Scientist: Our target, a DUF167 domain-containing protein from Candidatus Binatus sp., mixes exposed hydrophobic side chains with charges of both signs along its strands and loops. How does an antibody Fv cover the greasy parts while satisfying the charges?

The target is: MTDPPNRRERAKPNDPSWMRIGVGEIVIDVSAQPRSSRRGVVRAGPQGLVIAVNSAPEKGKANDELIDYLADELRIPRAAIMMIRGATSRKKIIRIITHEPTRIAARLTRISNPE

The starting Fv is: VH: QVQLQQSGAEVKKPGESLKISCEASGYTSILDLIGWVRQMPGKGLEWMGIIGIYYGLTRYSPPFQGQVTITADRSITTAYLEWSSLKASDTAMYYCARLERREIGYVMDPWGQGTLVTVSS VL: DIQMTQSPDSLAVSLGERATINCESSQTLVFFNFGLDALAWYQQKPGQPPKLLISWASTRESGVPDRFSGSGSGTSFTLTISSLQAEDVAVYYCQQDLFLPFTFGQGTRLEIK

Co-folded model of the target and the binder:
């Protein structure tokens, strides 16, 4: 299930500037688009993984929806997702705690390239 | 306060196996990471690899992949560095350190006292 | 892997004088869009394990004397000791913690002239 050590130490195809794969964690650079009629990944690029949410940005509503969206897409508990920077900004750093970092990274890569 | 205690110095011959330890005490968490660093005599620090104690997930620096094995026993919060067949070129000081997660990145703090491994015929 | 190169390899400085150690990375160490660099400095005195001095290129760790300062960003970083003391005789290492595997510079040996 897990990747062999050192064969995947650097990011691979779609190695996004917006994702860092650690040991027991993944850190992602996210840009939120609140008040959107769409919900989900809009695009991914050097300025981060851009995720649209329906909620307004006030009082953490957009943040809550963003975390819920990621938890649902990655099939992980909400408690595993931490917003470590950017609570009052569209630009955010999000830490995902996981004992399966390779699986989570692959999932993030897939949702960043919608078919 | 986390403290790291390493096992004592070792004198070995080429071809012998060896397993040295790094025991963490004080506050620890399921997210604690232990890294291993080699310092050959008169040389600089070389990052060897890292292990998450709880799940046993590892990442190695490429020169050390396949050359050593890093393991952990979470029940006693101990990480290990193991050779199946020592070479004279494995003679070095070996440090363990906790990788403390910062808001961004990691720092190595604290460090163990070091384990001197001498491999000679 | 990110290569870390320090200069000079060794340096002799008179007591009370300024010591300057440089570190270059093979790629930028800026963490995402937040203007922080994933660069740390370590001090290793003779016979001792390394000790963390500076994180994020310029943040002095608790208990580290004010004469130590870090500066720089991107790919070029500097550790400065503003007034060298006898206890500062050590080897100094920079280290990147942006991408695994983390890597150290080769070290700079600092001596009293």
């Amino acid at each position: 299930m897990t990747d062999p050590p050192n064969r995947r130490e650097r990011a691979k195809p779609n190695d996004p500037s917006w994702m860092r794969i650690g040991v027991g964690e993944i850190v992602i650079d996210v840009s939120a688009q609140p008040r959107s009629s769409r919900r989900g990944v809009v695009r991914a690029g050097p300025q981060g993984l851009v995720i649209a949410v329906n909620s307004a940005p006030e009082k953490g509503k957009a943040n809550d929806e963003l975390i819920d969206y990621l938890a649902d897409e990655l099939r992980i508990p909400r408690a595993a997702i931490m917003m470590i920077r950017g609570a009052t900004s569209r630009k955010k750093i999000i830490r995902i705690i996981t004992h399966e970092p390779t699986r989570i990274a692959a999932r993030l890569t897939r949702i960043s390239n919608p078919e | 306060q986390v403290q790291l205690q390493q096992s004592g110095a070792e004198v070995k011959k080429p071809g012998e196996s060896l397993k040295i330890s790094c025991e963490a005490s004080g506050y620890t968490s399921i997210l604690d990471l232990i890294g291993w660093v080699r310092q050959m005599p008169g040389k600089g620090l070389e990052w060897m690899g890292i292990i998450g104690i709880y799940y046993g997930l590892t990442r190695y620096s490429p020169p050390f992949q396949g050359q050593v094995t890093i393991t952990a026993d979470r029940s006693i919060t101990t990480a290990y560095l193991e050779w199946s067949s020592l070479k004279a070129s494995d003679t070095a000081m070996y440090y363990c350190a906790r990788l403390e997660r910062r808001e961004i990145g990691y720092v190595m703090d604290p460090w163990g006292q070091g384990t001197l491994v001498t491999v000679s015929s | 892997d990110i290569q870390m190169t320090q200069s000079p390899d060794s340096l002799a400085v008179s007591l009370g004088e300024r010591a300057t150690i440089n570190c270059e990375s093979s790629q930028t160490l800026v963490f995402f869009n937040f203007g922080l660099d994933a660069l740390a400095w370590y001090q290793q005195k003779p016979g001792q394990p390394p000790k963390l001095l500076i994180s994020w290129a310029s943040t002095r760790e608790s208990g580290v004397p004010d004469r130590f300062s870090g500066s720089g960003s991107g790919t070029s970083f500097t550790l400065t000791i503003s007034s060298l003391q006898a206890e500062d005789v050590a080897v100094y290492y920079c280290q990147q913690d942006l991408f695994l595997p983390f890597t150290f510079g080769q070290g700079t040996r600092l001596e009293i002239k």

Colleague: The structures and binding outcomes we discuss are all computed, and none is measured. H: and L: mark the heavy and light chains, each numbered sequentially, and target residues have no prefix.

Scientist: H:Y106, in CDR-H3, hydrogen-bonds to E25. Does the H:Y106->S mutant gain or lose affinity?

Colleague: It is predicted to lose a great deal, and no reliable complex emerges. Serine keeps a hydroxyl but is probably too short to bring it to E25.

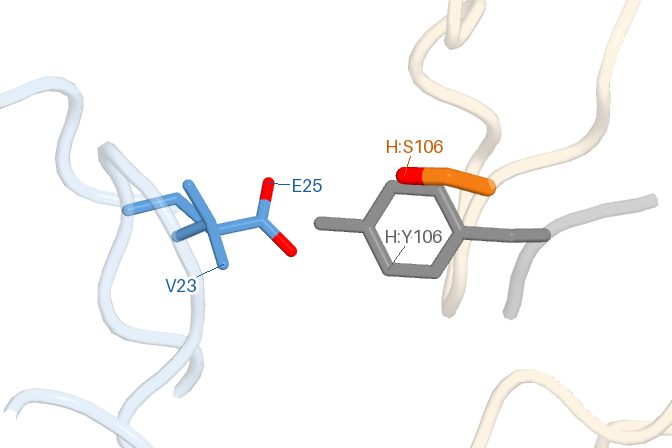
H:Y106->S near V23 and E25, with the old side chain gray, the new one orange and the target's residues blue. Each close-up shows one of several predicted models, with close polar atoms joined by dashes; some don't hold up in repeat predictions, and the text doesn't count them.

Scientist: Can I order H:Y106->K, at that same E25 contact, without worrying about binding?

Colleague: No, predicted binding drops steeply, again without a dependable pose. Length and a complementary charge seem insufficient, so tyrosine's rigid ring probably matters for filling space and aiming the hydrogen bond.

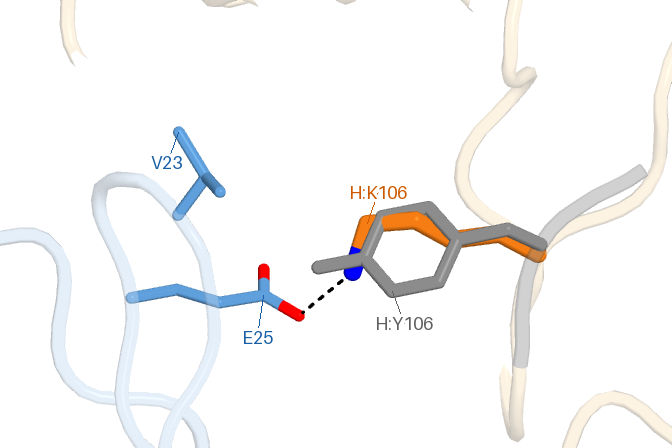
H:Y106->K with V23 and E25.

Scientist: H:E103 forms a salt bridge with R85, H:I104 grazes I93, and L:F99 lies against R20. Do H:E103->I, H:I104->P and L:F99->Y together leave affinity intact?

Colleague: No, modelled affinity falls sharply, and the binding mode is uncertain. Isoleucine cannot pair with R85 and proline may distort CDR-H3, but the three effects cannot be separated.

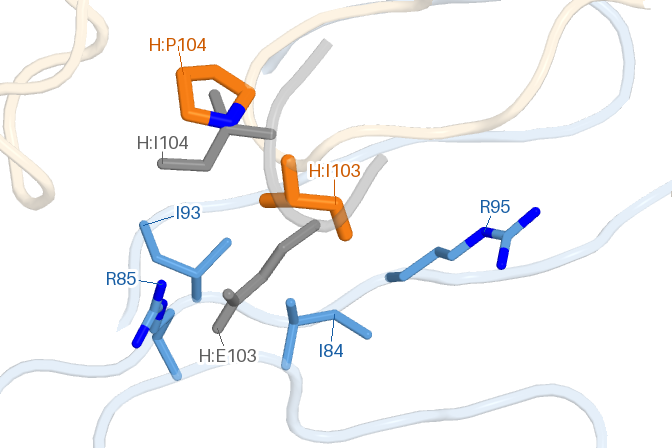
H:E103->I and H:I104->P with I84, R85, I93 and R95.

Scientist: H:L31 brushes I97, L:F31 rests on R20, V27 and I93, and L:P101 makes no lasting contact. Would H:L31->T, L:F31->N and L:P101->I be worth keeping?

Colleague: No, predicted binding declines greatly, with no trustworthy pose. A small amide would cover that largely nonpolar patch poorly, though the other replacements may contribute.

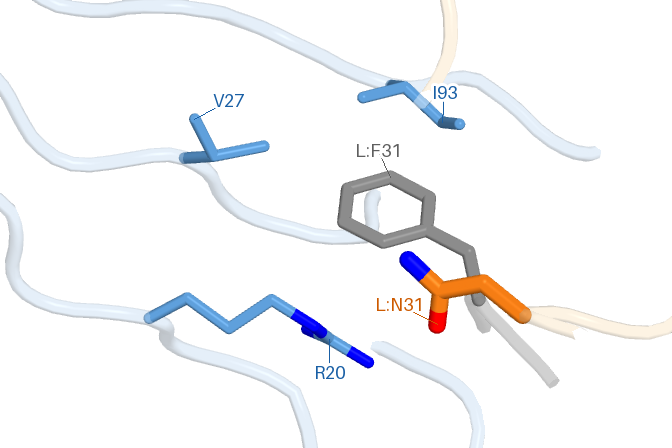
L:F31->N with R20, V27 and I93.

Scientist: H:G52, in CDR-H2, only skims V23. Does H:G52->N gain or lose affinity?

Colleague: It gains predicted affinity, and this mutant becomes the parent sequence. Asparagine packs against V23 and hydrogen-bonds to its backbone, while H:R101 gives up its own bond there. H:Y55 also gains contact with G24 and T98. A short polar side chain probably suits this spot because it can both fill space and satisfy exposed backbone.

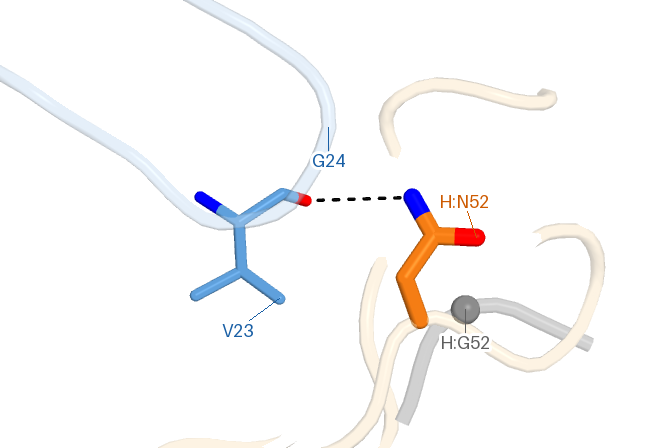
H:G52->N with V23 and G24.

Scientist: H:Y55 covers G24, I97, T98 and H99. Can I safely order H:Y55->W?

Colleague: Yes, binding is expected to hold steady. Tryptophan covers the same residues, suggesting that either ring serves. The parent sequence keeps tyrosine.

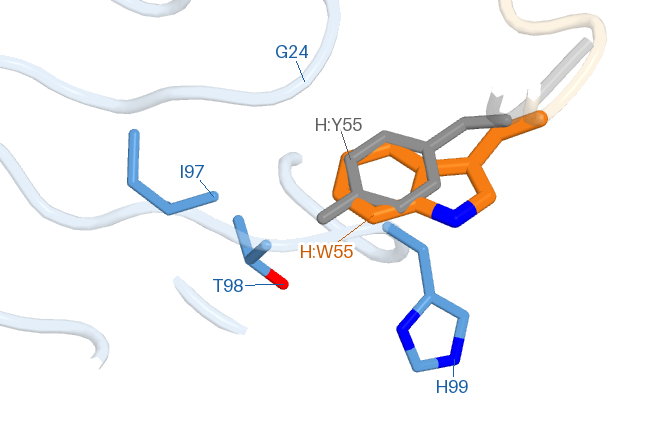
H:Y55->W with G24, I97, T98 and H99.

Scientist: H:I30 has no stable contact, L:F32 spreads over W18, M19, R20, V27, I28, D29 and I93, and L:F99 meets R20. Do H:I30->L, L:F32->G and L:F99->W leave affinity intact?

Colleague: Predicted affinity actually increases, so all three enter the parent sequence. H:L30 stays off the target, L:G32 just grazes D29 and I93, and L:W99 still lies on R20. The pose shifts, and H:I104 now packs against I93 and H:Y106 against E25. Glycine may let CDR-L1 settle differently, but no single replacement can take the credit.

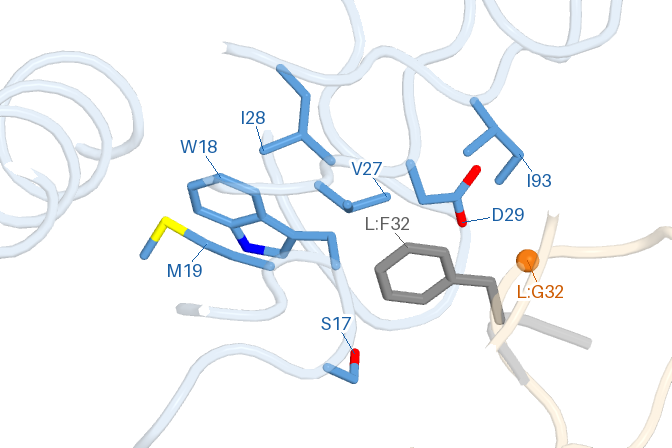
L:F32->G with W18, M19, V27, I28, D29 and I93.

Scientist: H:I50 and H:R59 both touch V23, H:R59 also hydrogen-bonds to the I21 backbone, and L:L36 brushes R85. Are H:I50->L, H:R59->L and L:L36->A worth adopting?

Colleague: No, computed binding is far weaker. Both leucines reach V23, but the I21 bond disappears, L:A36 loses touch with the target, and H:N52 stops packing on V23 as the pose moves. The missing hydrogen bond is one plausible cause.

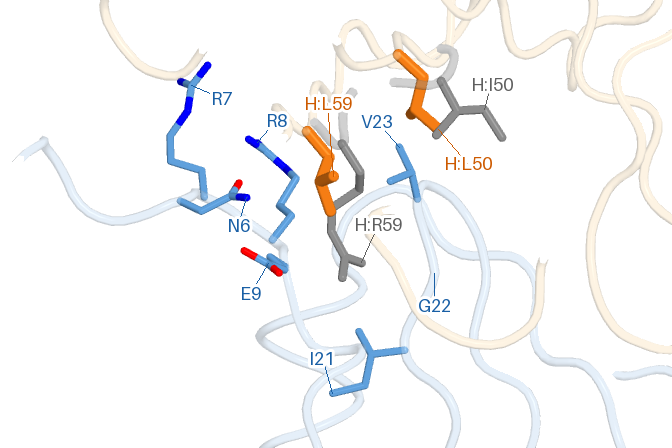
H:R59->L and H:I50->L with I21, G22 and V23.

Scientist: H:Y55 still covers G24 and I97 through H99, H:G105 has no regular partner, and L:F34 lies across R85, K91, K92 and I93. Does affinity rise or fall with H:Y55->W, H:G105->N and L:F34->R?

Colleague: It is predicted to rise, making this the parent sequence. H:W55 keeps the same contacts and H:N105 makes no steady ones. L:R34 packs against K91 and I93 and bonds to R85 through its own backbone, despite their like charges. H:E103 and H:I104 gain backbone hydrogen bonds to R95 and R20, while H:R102 loses its bond to R95. Tryptophan alone was neutral earlier, so the other replacements or the combination may be responsible, perhaps by reseating the loops.

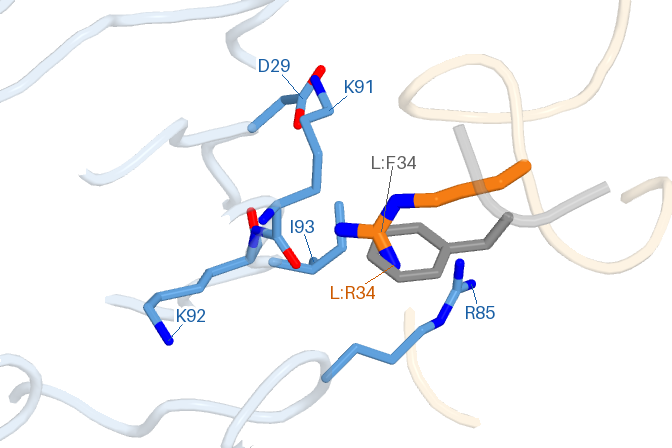
L:F34->R with R85, K91, K92 and I93.

Scientist: H:R101 pairs with E25 and leans on R95. L:F31 now occupies the patch L:F32 once covered, and L:G32 skims D29. Can I order H:R101->L, L:F31->E and L:G32->R without risking binding?

Colleague: No, predicted binding drops heavily. H:L101 loses the salt bridge, and L:E31 trades broad packing for a like charge near D29. L:R32 does form a salt bridge with D29 and bonds to the S17 and P46 backbones, but it sits near the positive R20. Those new polar contacts apparently cannot repay the losses.

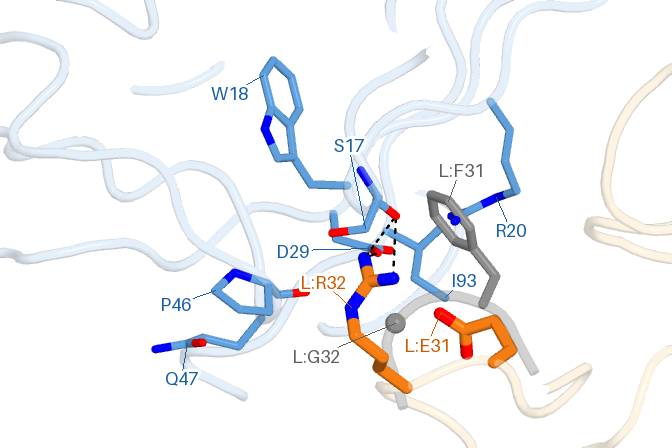
L:F31->E and L:G32->R with S17, W18, R20, D29, P46 and I93.

Scientist: H:D32, in CDR-H1, has no consistent target contact. Does H:D32->Y leave affinity intact?

Colleague: Yes, modelled affinity is about the same. Tyrosine finds no partner either, which probably explains it. The parent sequence is unchanged.

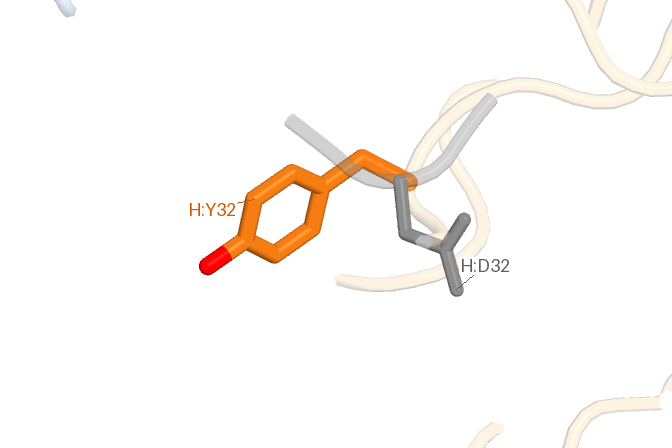
H:D32->Y, with no target residue close enough to draw.

Scientist: H:I50 packs against V23. Would H:I50->V be worth keeping?

Colleague: Not especially, as predicted binding barely changes. Valine still reaches V23, so the extra carbon seems dispensable. Isoleucine stays.

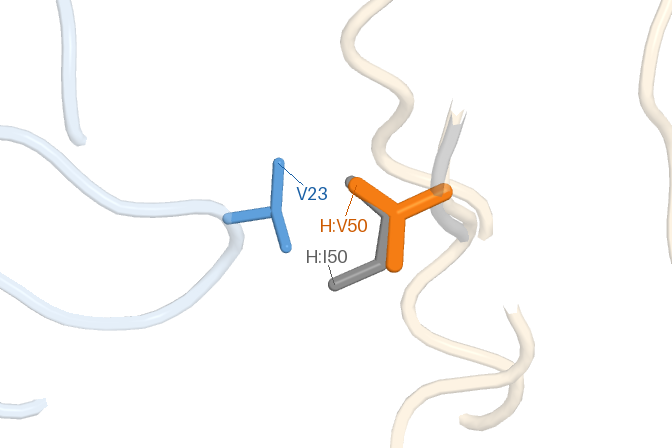
H:I50->V with V23.

Scientist: H:L57 touches V23, H99 and P101. H:I104 rests on V27, its backbone bonded to R20, and L:L100 meets G22. Does the mutant with H:L57->E, H:I104->E and L:L100->F gain or lose affinity?

Colleague: It loses much of its predicted affinity, and no convincing pose remains. Burying carboxylates against valines is likely costly, and phenylalanine may crowd G22, but none is tested alone.

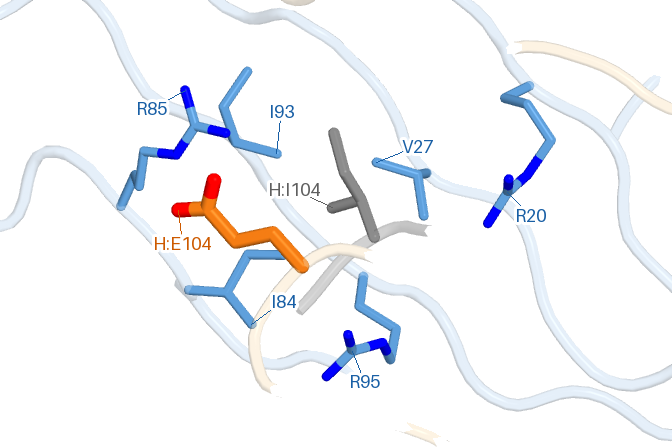
H:I104->E laid onto the parent's pose, with R20, V27, I93 and R95.

Scientist: H:R59 bonds to the I21 backbone, L:F31 covers its broad patch around V27 and I93, and L:G32 grazes D29. Can I order H:R59->P, L:F31->T and L:G32->S without concern?

Colleague: No, binding is expected to fall sharply, and the complex cannot be placed reliably. Proline cannot donate that hydrogen bond, and threonine offers far less surface than phenylalanine. Either could explain it, and serine may contribute.

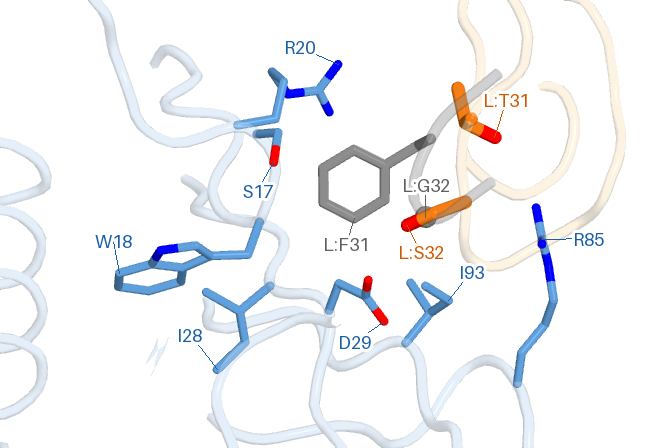
L:F31->T and L:G32->S laid onto the parent's pose, with W18, R20, I28, D29 and I93.

Scientist: Which design comes out best overall?

Colleague: The one carrying H:I30->L, H:G52->N, H:Y55->W, H:G105->N, L:F32->G, L:F34->R and L:F99->W. It is predicted to bind far better than the starting Fv, with a confidently modelled interface.

Its sequence is: VH: QVQLQQSGAEVKKPGESLKISCEASGYTSLLDLIGWVRQMPGKGLEWMGIINIYWGLTRYSPPFQGQVTITADRSITTAYLEWSSLKASDTAMYYCARLERREINYVMDPWGQGTLVTVSS VL: DIQMTQSPDSLAVSLGERATINCESSQTLVFGNRGLDALAWYQQKPGQPPKLLISWASTRESGVPDRFSGSGSGTSFTLTISSLQAEDVAVYYCQQDLWLPFTFGQGTRLEIK

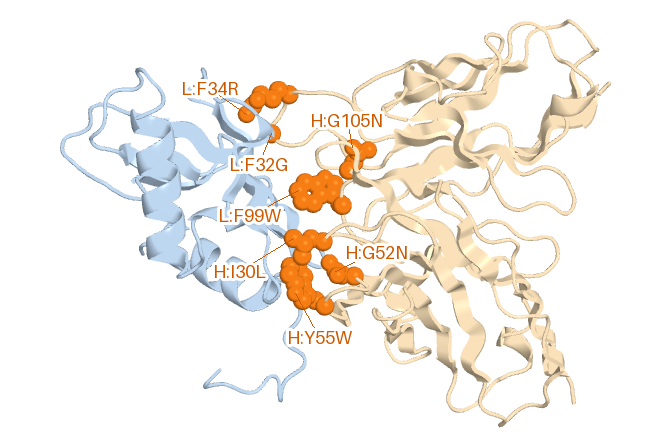
The final complex, with the target pale blue, the binder pale orange and side chains that differ from the start as orange spheres.

Scientist: So what does this target want from a binder?

Colleague: The predictions favor tyrosine at H:106 facing E25 and asparagine at H:52 against the V23 backbone, the positions that single replacements support best. Around V23 they favor aliphatic packing from H:L33, H:L57 and either isoleucine or valine at H:50, with tyrosine or tryptophan at H:55 over I97 through H99.

Combined replacements give less certain support to phenylalanine at L:31 over V27 and I93, a nonpolar H:104 on V27, and the polar links from H:R101 to E25, H:E103 to R85 and H:R59 to I21. L:G32, L:R34 and L:W99 belong to improved mutants, though their separate worth is unknown.

The predictions argue against serine or lysine at H:106 and, more tentatively, against polar or charged side chains on the hydrophobic patches, or trading those polar links for nonpolar bulk.